# Binder variants against the anthranilate 1,2-dioxygenase ferredoxin subunit

Target, the anthranilate 1,2-dioxygenase ferredoxin subunit: MTEATLAEWHPLGAIDEFTEDEPAARVAGQKPIAVFRIGDELFAMHDLCSHGHARLSEGYVEDGCVECPLHQGLIDIRTGAPKCAPITEPVRVYPIRIVDGQVEVNVG

Starting minibinder: SNDNIADFELLKQVFLQNKKTGEFLLANVWKVTDKGKVTYEVFVVEKNKKGEFKDSDFKFDTEAEAMAEFKKKEEEFKKAHQ

Predicted complex (target, then binder):
């Protein structure tokens, strides 16, 4: 495998960059990451919709789900669970943490 | 008050599906640290035969309790869908 040997925390930006108004698109360890804020909680998942043709960070968020902008399939933000067709498999979710006001994600 | 957002560390995850009926279970176990206090949360999404979703959140003081709830959900699904 040519992947990195260490799963490490990557900075994504200051806390105040993340709002409920819209998801954020970031890159960590060369992986595209979507970040969602629900109240005082942040959630990170792989930014590409199933099949890799759309970004979940560009999707509409309602009732704890994000809608894929290409297929209108719904994904549960906290778990990555598929909630309606055409999405049939989960989206990978990632740990997130706050260190000194900076949001970090672990993609390993 | 403090504007710090809680930390979430993913400890365990399972996705199980009955491909004949479309029923599924997705469960995640998280270690959540909020202002130095640690809790363990289990998020569950289930889909039944009618296509209806049930979302559940469980909060525990210990990892062992959270893992026990996770395993309970996993085993219930496996037994019901053998």
């Amino acid at each position: 495998m040519t992947e990195a040997t260490l799963a490490e925390w990557h900075p994504l930006g200051a806390i105040d960059e993340f709002t409920e108004d819209e998801p954020a698109a970031r890159v960590a360890g060369q992986k595209p990451i979507a970040v969602f804020r629900i109240g005082d909680e942040l959630f990170a998942m792989h930014d590409l919709c199933s099949h890799g043709h759309a970004r979940l960070s560009e999707g509409y968020v309602e009732d704890g789900c994000v809608e894929c902008p290409l297929h209108q399939g719904l994904i549960d933000i906290r778990t990555g669970a598929p909630k309606c067709a055409p999405i049939t498999e989960p989206v990978r979710v990632y740990p997130i943490r706050i260190v000194d006001g900076q949001v970090e994600v672990n993609v390993g | 008050s403090n504007d710090n957002i809680a930390d979430f560390e993913l400890l365990k995850q399972v996705f199980l599906q009955n491909k004949k009926t479309g029923e599924f279970l997705l469960a995640n176990v998280w270690k959540v640290t909020d202002k130095g206090k640690v809790t363990y949360e289990v998020f569950v999404v289930e889909k039944n035969k009618k296509g209806e979703f049930k979302d559940s959140d469980f909060k525990f003081d210990t990892e062992a309790e959270a893992m026990a709830e996770f395993k309970k959900k996993e085993e219930e699904f496996k037994k019901a869908h053998q």

All structures and binding effects described here were predicted from computer models of the interface, and none was measured.

## Step 1: I5T/L10I

Binder I5, in a loop near the N-terminus, nestled among target I15, R37, D40, E41, L42 and I98, while binder L10, on strand 1, rested against target P95. The double replacement ranked lower than the starting design, which remained the current lead.

The variant could not be placed reliably on the target. A smaller, polar threonine may have suited the partly hydrophobic site poorly, but its effect could not be separated from that of L10I.

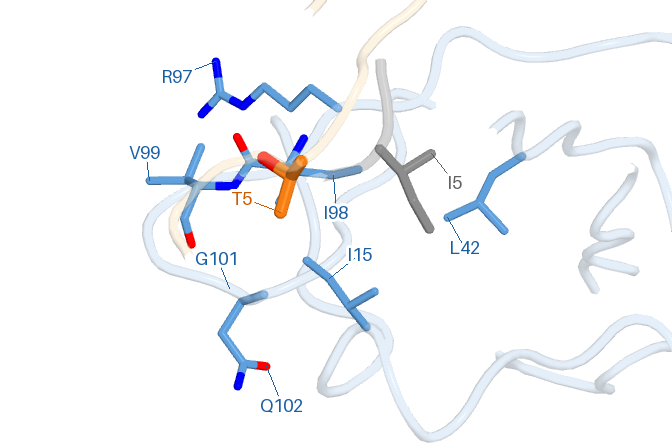
I5T overlaid on the earlier pose, with the old side chain in gray, the new one in orange and target residues, including I15, L42 and I98, in blue. Dashes in these pictures mark polar contacts in a single prediction; the text follows the consensus of the predictions, so the two can differ.

## Step 2: N28Q

On strand 2, binder N28 lay against target T79 and hydrogen-bonded to its backbone. With glutamine there, the design was predicted to bind worse.

Its binding geometry was uncertain. Glutamine carries the same amide one methylene farther out, a reach that this version of the interface may not have accommodated.

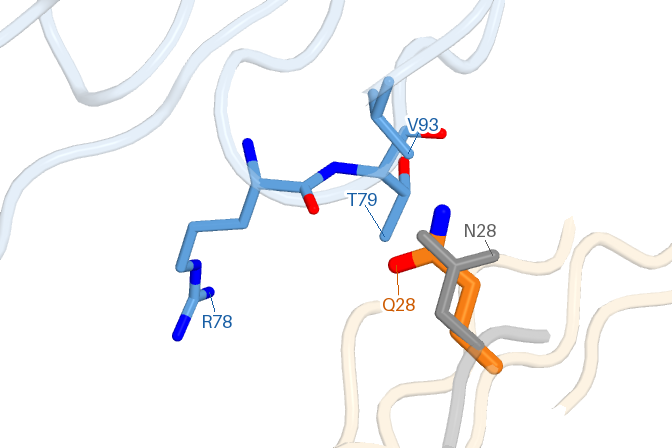
N28Q overlaid on the earlier pose, beside target R78, T79 and V93.

## Step 3: D34F

Binder D34, also on strand 2, had no consistent contact with the target. Replacing it with phenylalanine was predicted to be deleterious.

The replacement traded a negative charge for an aromatic ring, but no dependable model of the complex emerged, and the contacts did not explain the result.

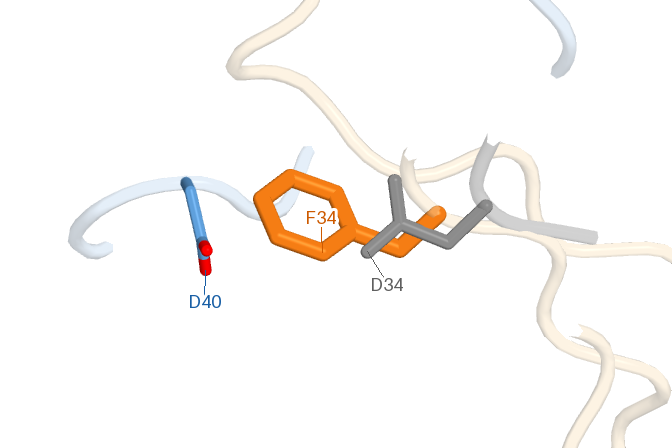
D34F with target D40.

## Step 4: I5V

This replacement shortened binder I5, the loop residue surrounded by target I15, L42, I98 and their charged neighbors. The variant underperformed in silico.

Its contacts could not be assigned with confidence. Valine keeps the branching and hydrophobicity of isoleucine with one carbon fewer, so the loss suggested that filling this site mattered.

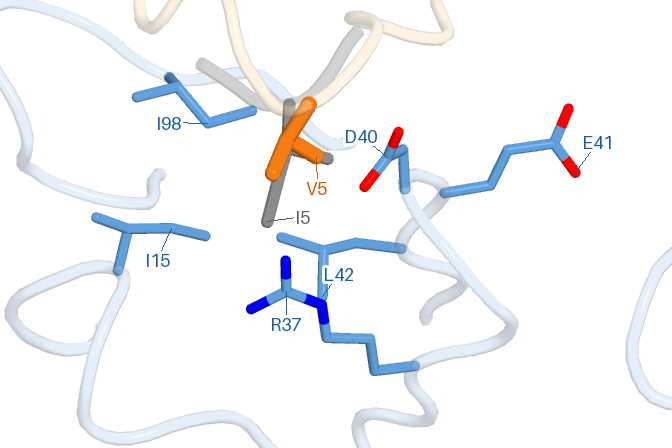
I5V among target I15, R37, D40, E41, L42 and I98.

## Step 5: W30L

The indole of binder W30, on strand 2, leaned against target V93 and Y94. Leucine in its place was predicted to be harmful.

The modelling did not settle on a binding mode. Leucine is hydrophobic but much smaller, and probably could not cover the surface spanned by the flat ring system.

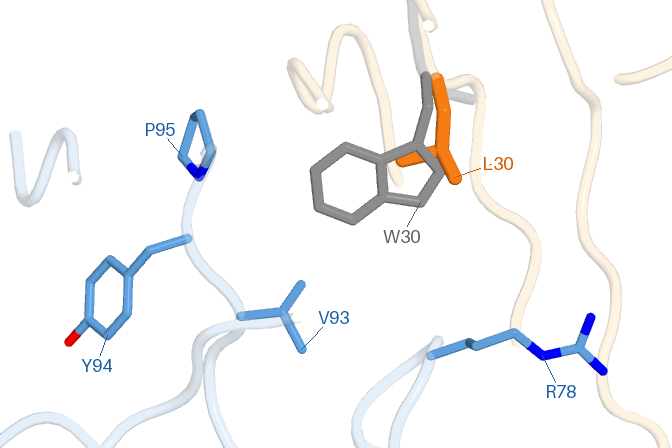
W30L overlaid on the earlier pose, near target V93, Y94 and P95.

## Step 6: D3Q

Binder D3, in the N-terminal loop, only grazed target I15. The glutamine variant ranked lower than the current lead.

No reliable placement was obtained, and so marginal an original contact gave no clear reason why removing the charge should matter.

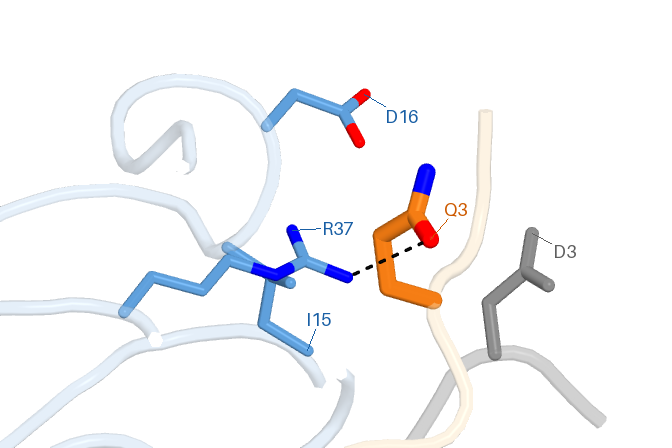
D3Q near target I15, D16 and R37.

## Step 7: N28M

Methionine replaced binder N28, the hydrogen-bonding partner of the target T79 backbone. The design was predicted to bind worse, and the starting sequence stayed the current lead.

The new arrangement was again uncertain. Methionine has no side-chain amide, so loss of the hydrogen bond was a plausible cause.

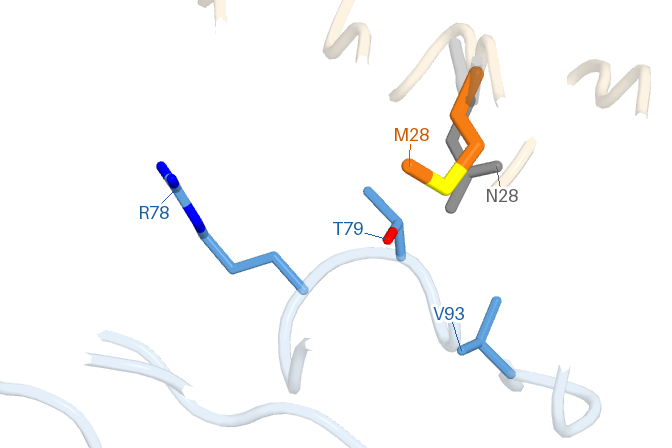
N28M overlaid on the earlier pose, beside target R78, T79 and V93.

## Step 8: F43K

Binder F43, on strand 3, lay against target R78. Lysine at this position underperformed in silico.

There was no trustworthy geometry to inspect. Putting a positive charge beside an arginine, in place of an aromatic contact, may have cost more than the starting interface could absorb.

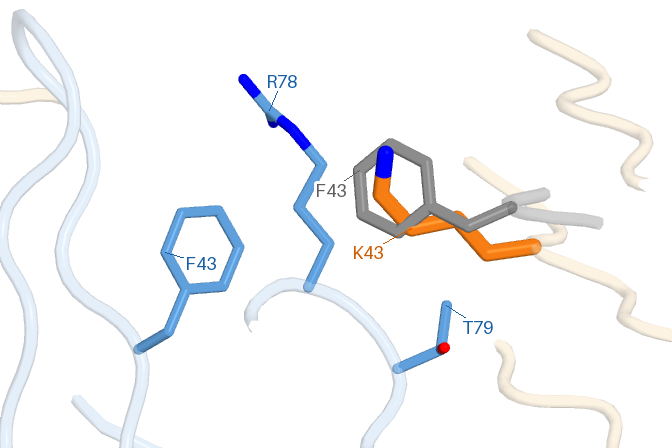
Binder F43K with target F43, R78 and T79.

## Step 9: F8R/D34F

Binder F8, on strand 1, touched target E41 and F43 and formed a backbone-to-backbone hydrogen bond with target I96. Binder D34 had no stable partner. The double replacement was predicted to bind far better and became the current lead.

Binder R8 kept the backbone bond and the contact with target F43, and added a salt bridge to target E41. Binder F34 settled against target D40, while binder N28 lost its packing against target T79. Arginine probably suited the site because its aliphatic stem could lie along a ring while its charged tip paired with a carboxylate. D34F alone had ranked lower, which pointed to F8R as the source of the gain, either by itself or in concert with D34F.

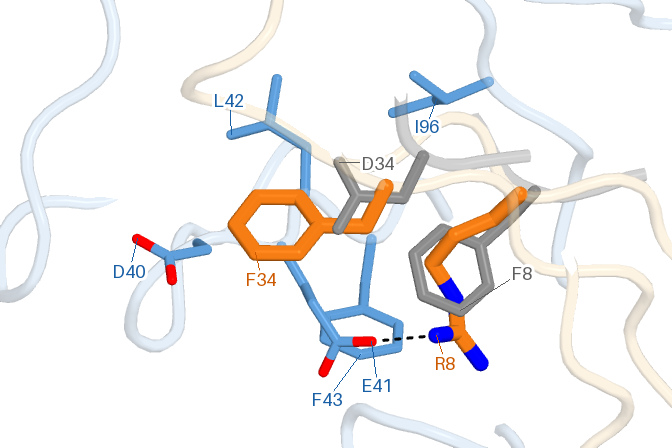
F8R/D34F with target D40, E41, L42, F43 and I96.

## Step 10: W30L/F43L

In the new lead, binder W30 contacted target V93, and binder F43 contacted target R78 and T79. With leucine at both positions, the design ranked far lower and was set aside.

The complex could no longer be modelled with confidence. Shrinking two aromatic side chains probably removed packing surface. That agreed with the result for W30L alone, although the share of each replacement here was unknown.

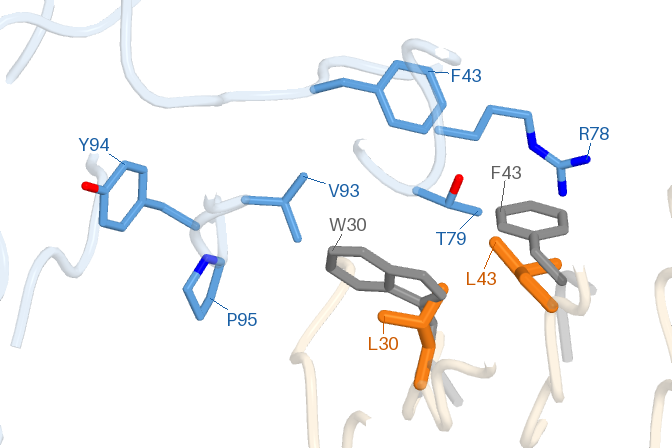
Binder W30L/F43L near target R78, T79, V93 and Y94.

## Step 11: F43K

Binder F43, lying against target R78 and T79, was changed to lysine, now with F8R/D34F present. The replacement was predicted to be beneficial and was carried into the current lead.

Binder K43 touched both target residues, despite bringing its positive charge close to R78. Elsewhere, binder D57 lost its salt bridge to target R78, and binder L26 lost contact with target T79. These changes did not explain the gain. The contrast with step 8 suggested that the effect of this lysine depended on the rest of the interface.

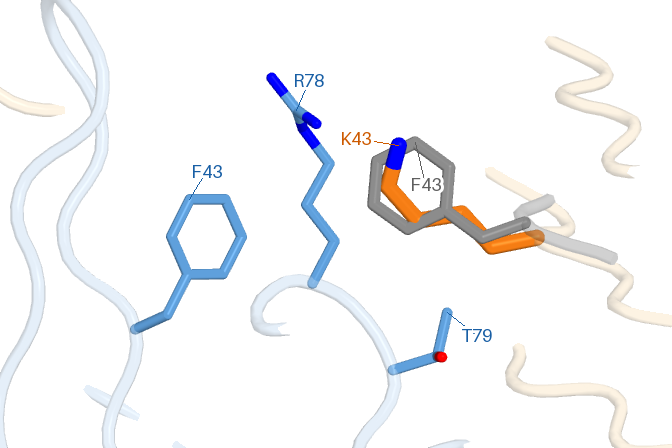
Binder F43K beside target F43, R78 and T79.

## Step 12: L26Y

Binder L26, on strand 2, sat against target A81 and P90. The tyrosine variant underperformed the current lead by a wide margin in silico.

No convincing bound arrangement was found. Alanine and proline offer a compact nonpolar surface with little flexibility, which may have left no room for a longer, rigid ring bearing a hydroxyl.

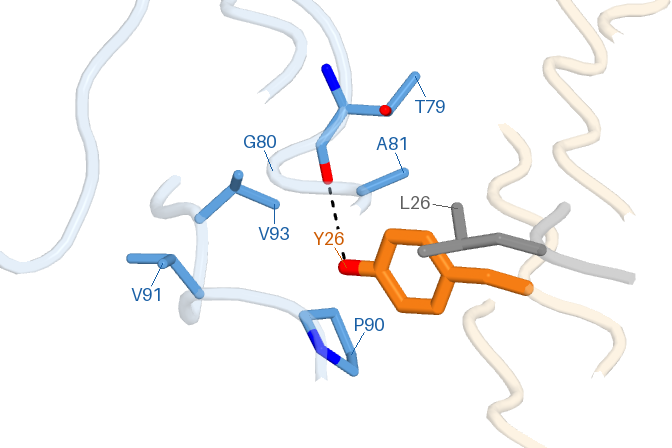
L26Y near target T79, A81, P90 and V93.

## Step 13: F34K

The ring of binder F34 rested on target D40. Replacing it with lysine was predicted to be neutral, and the current lead kept phenylalanine.

Binder K34 formed a salt bridge with target D40. Binder N4 also came into contact with that aspartate, but binder A6 lost its backbone hydrogen bond to it, so gains and losses may have cancelled. The ring at position 34 appeared dispensable, which further implicated binder R8 in the gain at step 9.

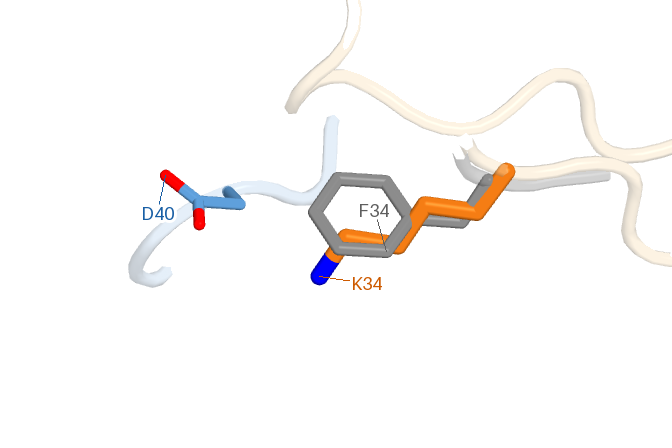
F34K with target D40.

## Step 14: N28Q

In the current lead, binder N28 touched target T79 without the hydrogen bond it had made in the starting design. With glutamine there, the design was predicted to bind far better, and it took over as the current lead.

Binder Q28 both lay against target T79 and hydrogen-bonded to its backbone. Binder L26 regained contact with the same threonine, and binder F15 reached target E89. The extra methylene probably let the amide span a gap that asparagine no longer bridged. Since the same replacement had ranked lower at step 2, its value appeared to depend on the replacements adopted in between.

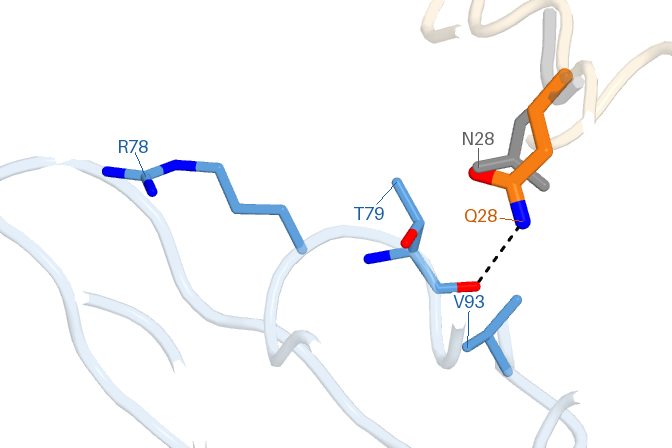
N28Q beside target R78, T79 and V93.

## Step 15: Q13N

Binder Q13, on strand 1, made only glancing contact with target T79 and V93. Shortening it to asparagine left the ranking about the same, and the replacement was not kept.

Binder N13 brushed only target V93, and binder V45 lost contact with target T79. Position 13 seemed to contribute little with either amide.

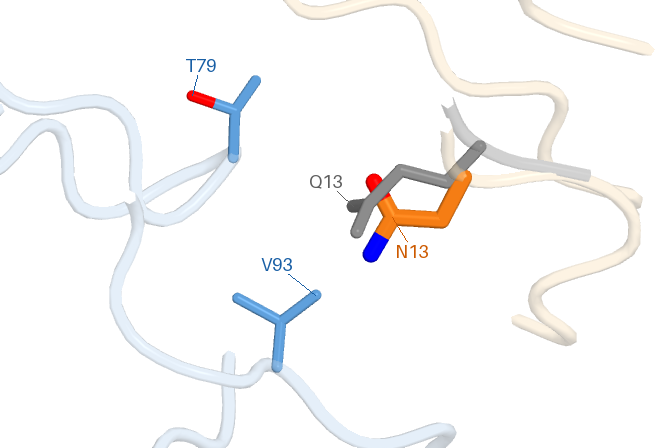
Q13N with target T79 and V93.

## Step 16: N2Q

Binder N2, in the N-terminal loop, lightly brushed target I15. Glutamine was predicted to be harmless but offered no advantage, so the current lead stood.

Binder Q2 had no persistent target contact, which suggested that the original touch had mattered little.

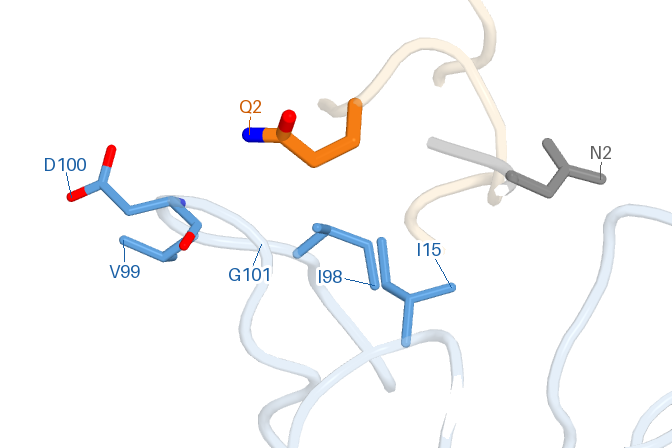
N2Q with the old binder overlaid on the new pose, near target I15, I98 and V99.

## Step 17: V45I

Binder V45, on strand 3, sat against target T79 and A81. The isoleucine variant ranked about level with the current lead, and valine was retained.

Binder I45 touched the same target residues. The site apparently had room for another carbon but gave it no new partner.

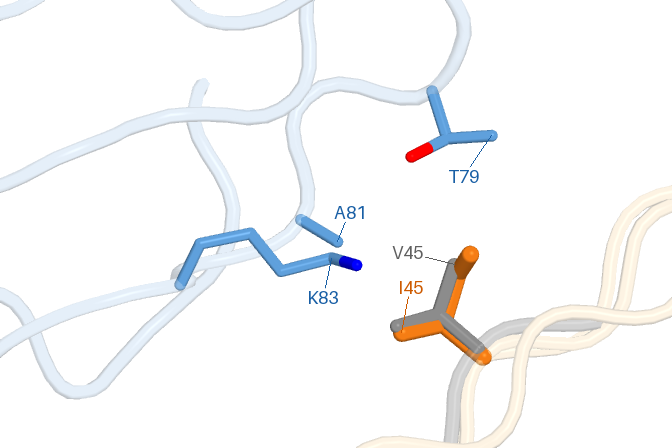
V45I near target T79, A81 and K83.

## Final design

The best design overall was the lead from step 14, which carried F8R/N28Q/D34F/F43K. It ranked far higher than the starting design, and its interface was modelled with confidence.

Final sequence: SNDNIADRELLKQVFLQNKKTGEFLLAQVWKVTFKGKVTYEVKVVEKNKKGEFKDSDFKFDTEAEAMAEFKKKEEEFKKAHQ

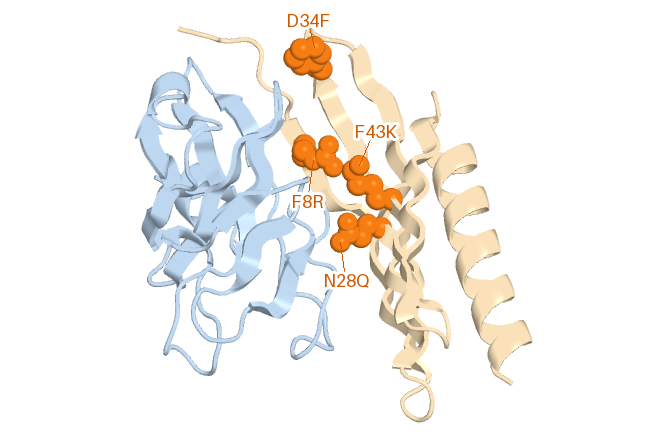
The whole final complex, with the target in pale blue, the binder in pale orange and the side chains of F8R/N28Q/D34F/F43K as orange spheres.

## What the predictions favored

Around target D40 to F43 and I96 to I98, the predictions favored a binder held by hydrogen bonds to the target backbone, here from binder A6, D7 and R8. Isoleucine was preferred at binder position 5, against target I15, L42 and I98. Arginine suited position 8, where it could pair with target E41 while lying along target F43. With that arginine present, phenylalanine and lysine served about equally at position 34, opposite target D40.

Along the target loops from R78 to V93, the models favored leucine at binder position 26 and the broad ring of tryptophan at 30, and accepted valine or isoleucine at 45. Position 28 did best with an amide able to reach the target T79 backbone. Glutamine there and lysine at 43 were predicted to be helpful only in leads already carrying F8R/D34F, and each ranked lower on its own. Binder F15, F24, F53 and D55 also contacted these loops but were never varied.

The predictions argued against shrinking binder I5 or W30, placing tyrosine at position 26, or giving up the amide at 28 for methionine. Conservative replacements at the peripheral positions 2 and 13 gained nothing, and neither did a new salt bridge at 34 that came with the loss of a backbone hydrogen bond.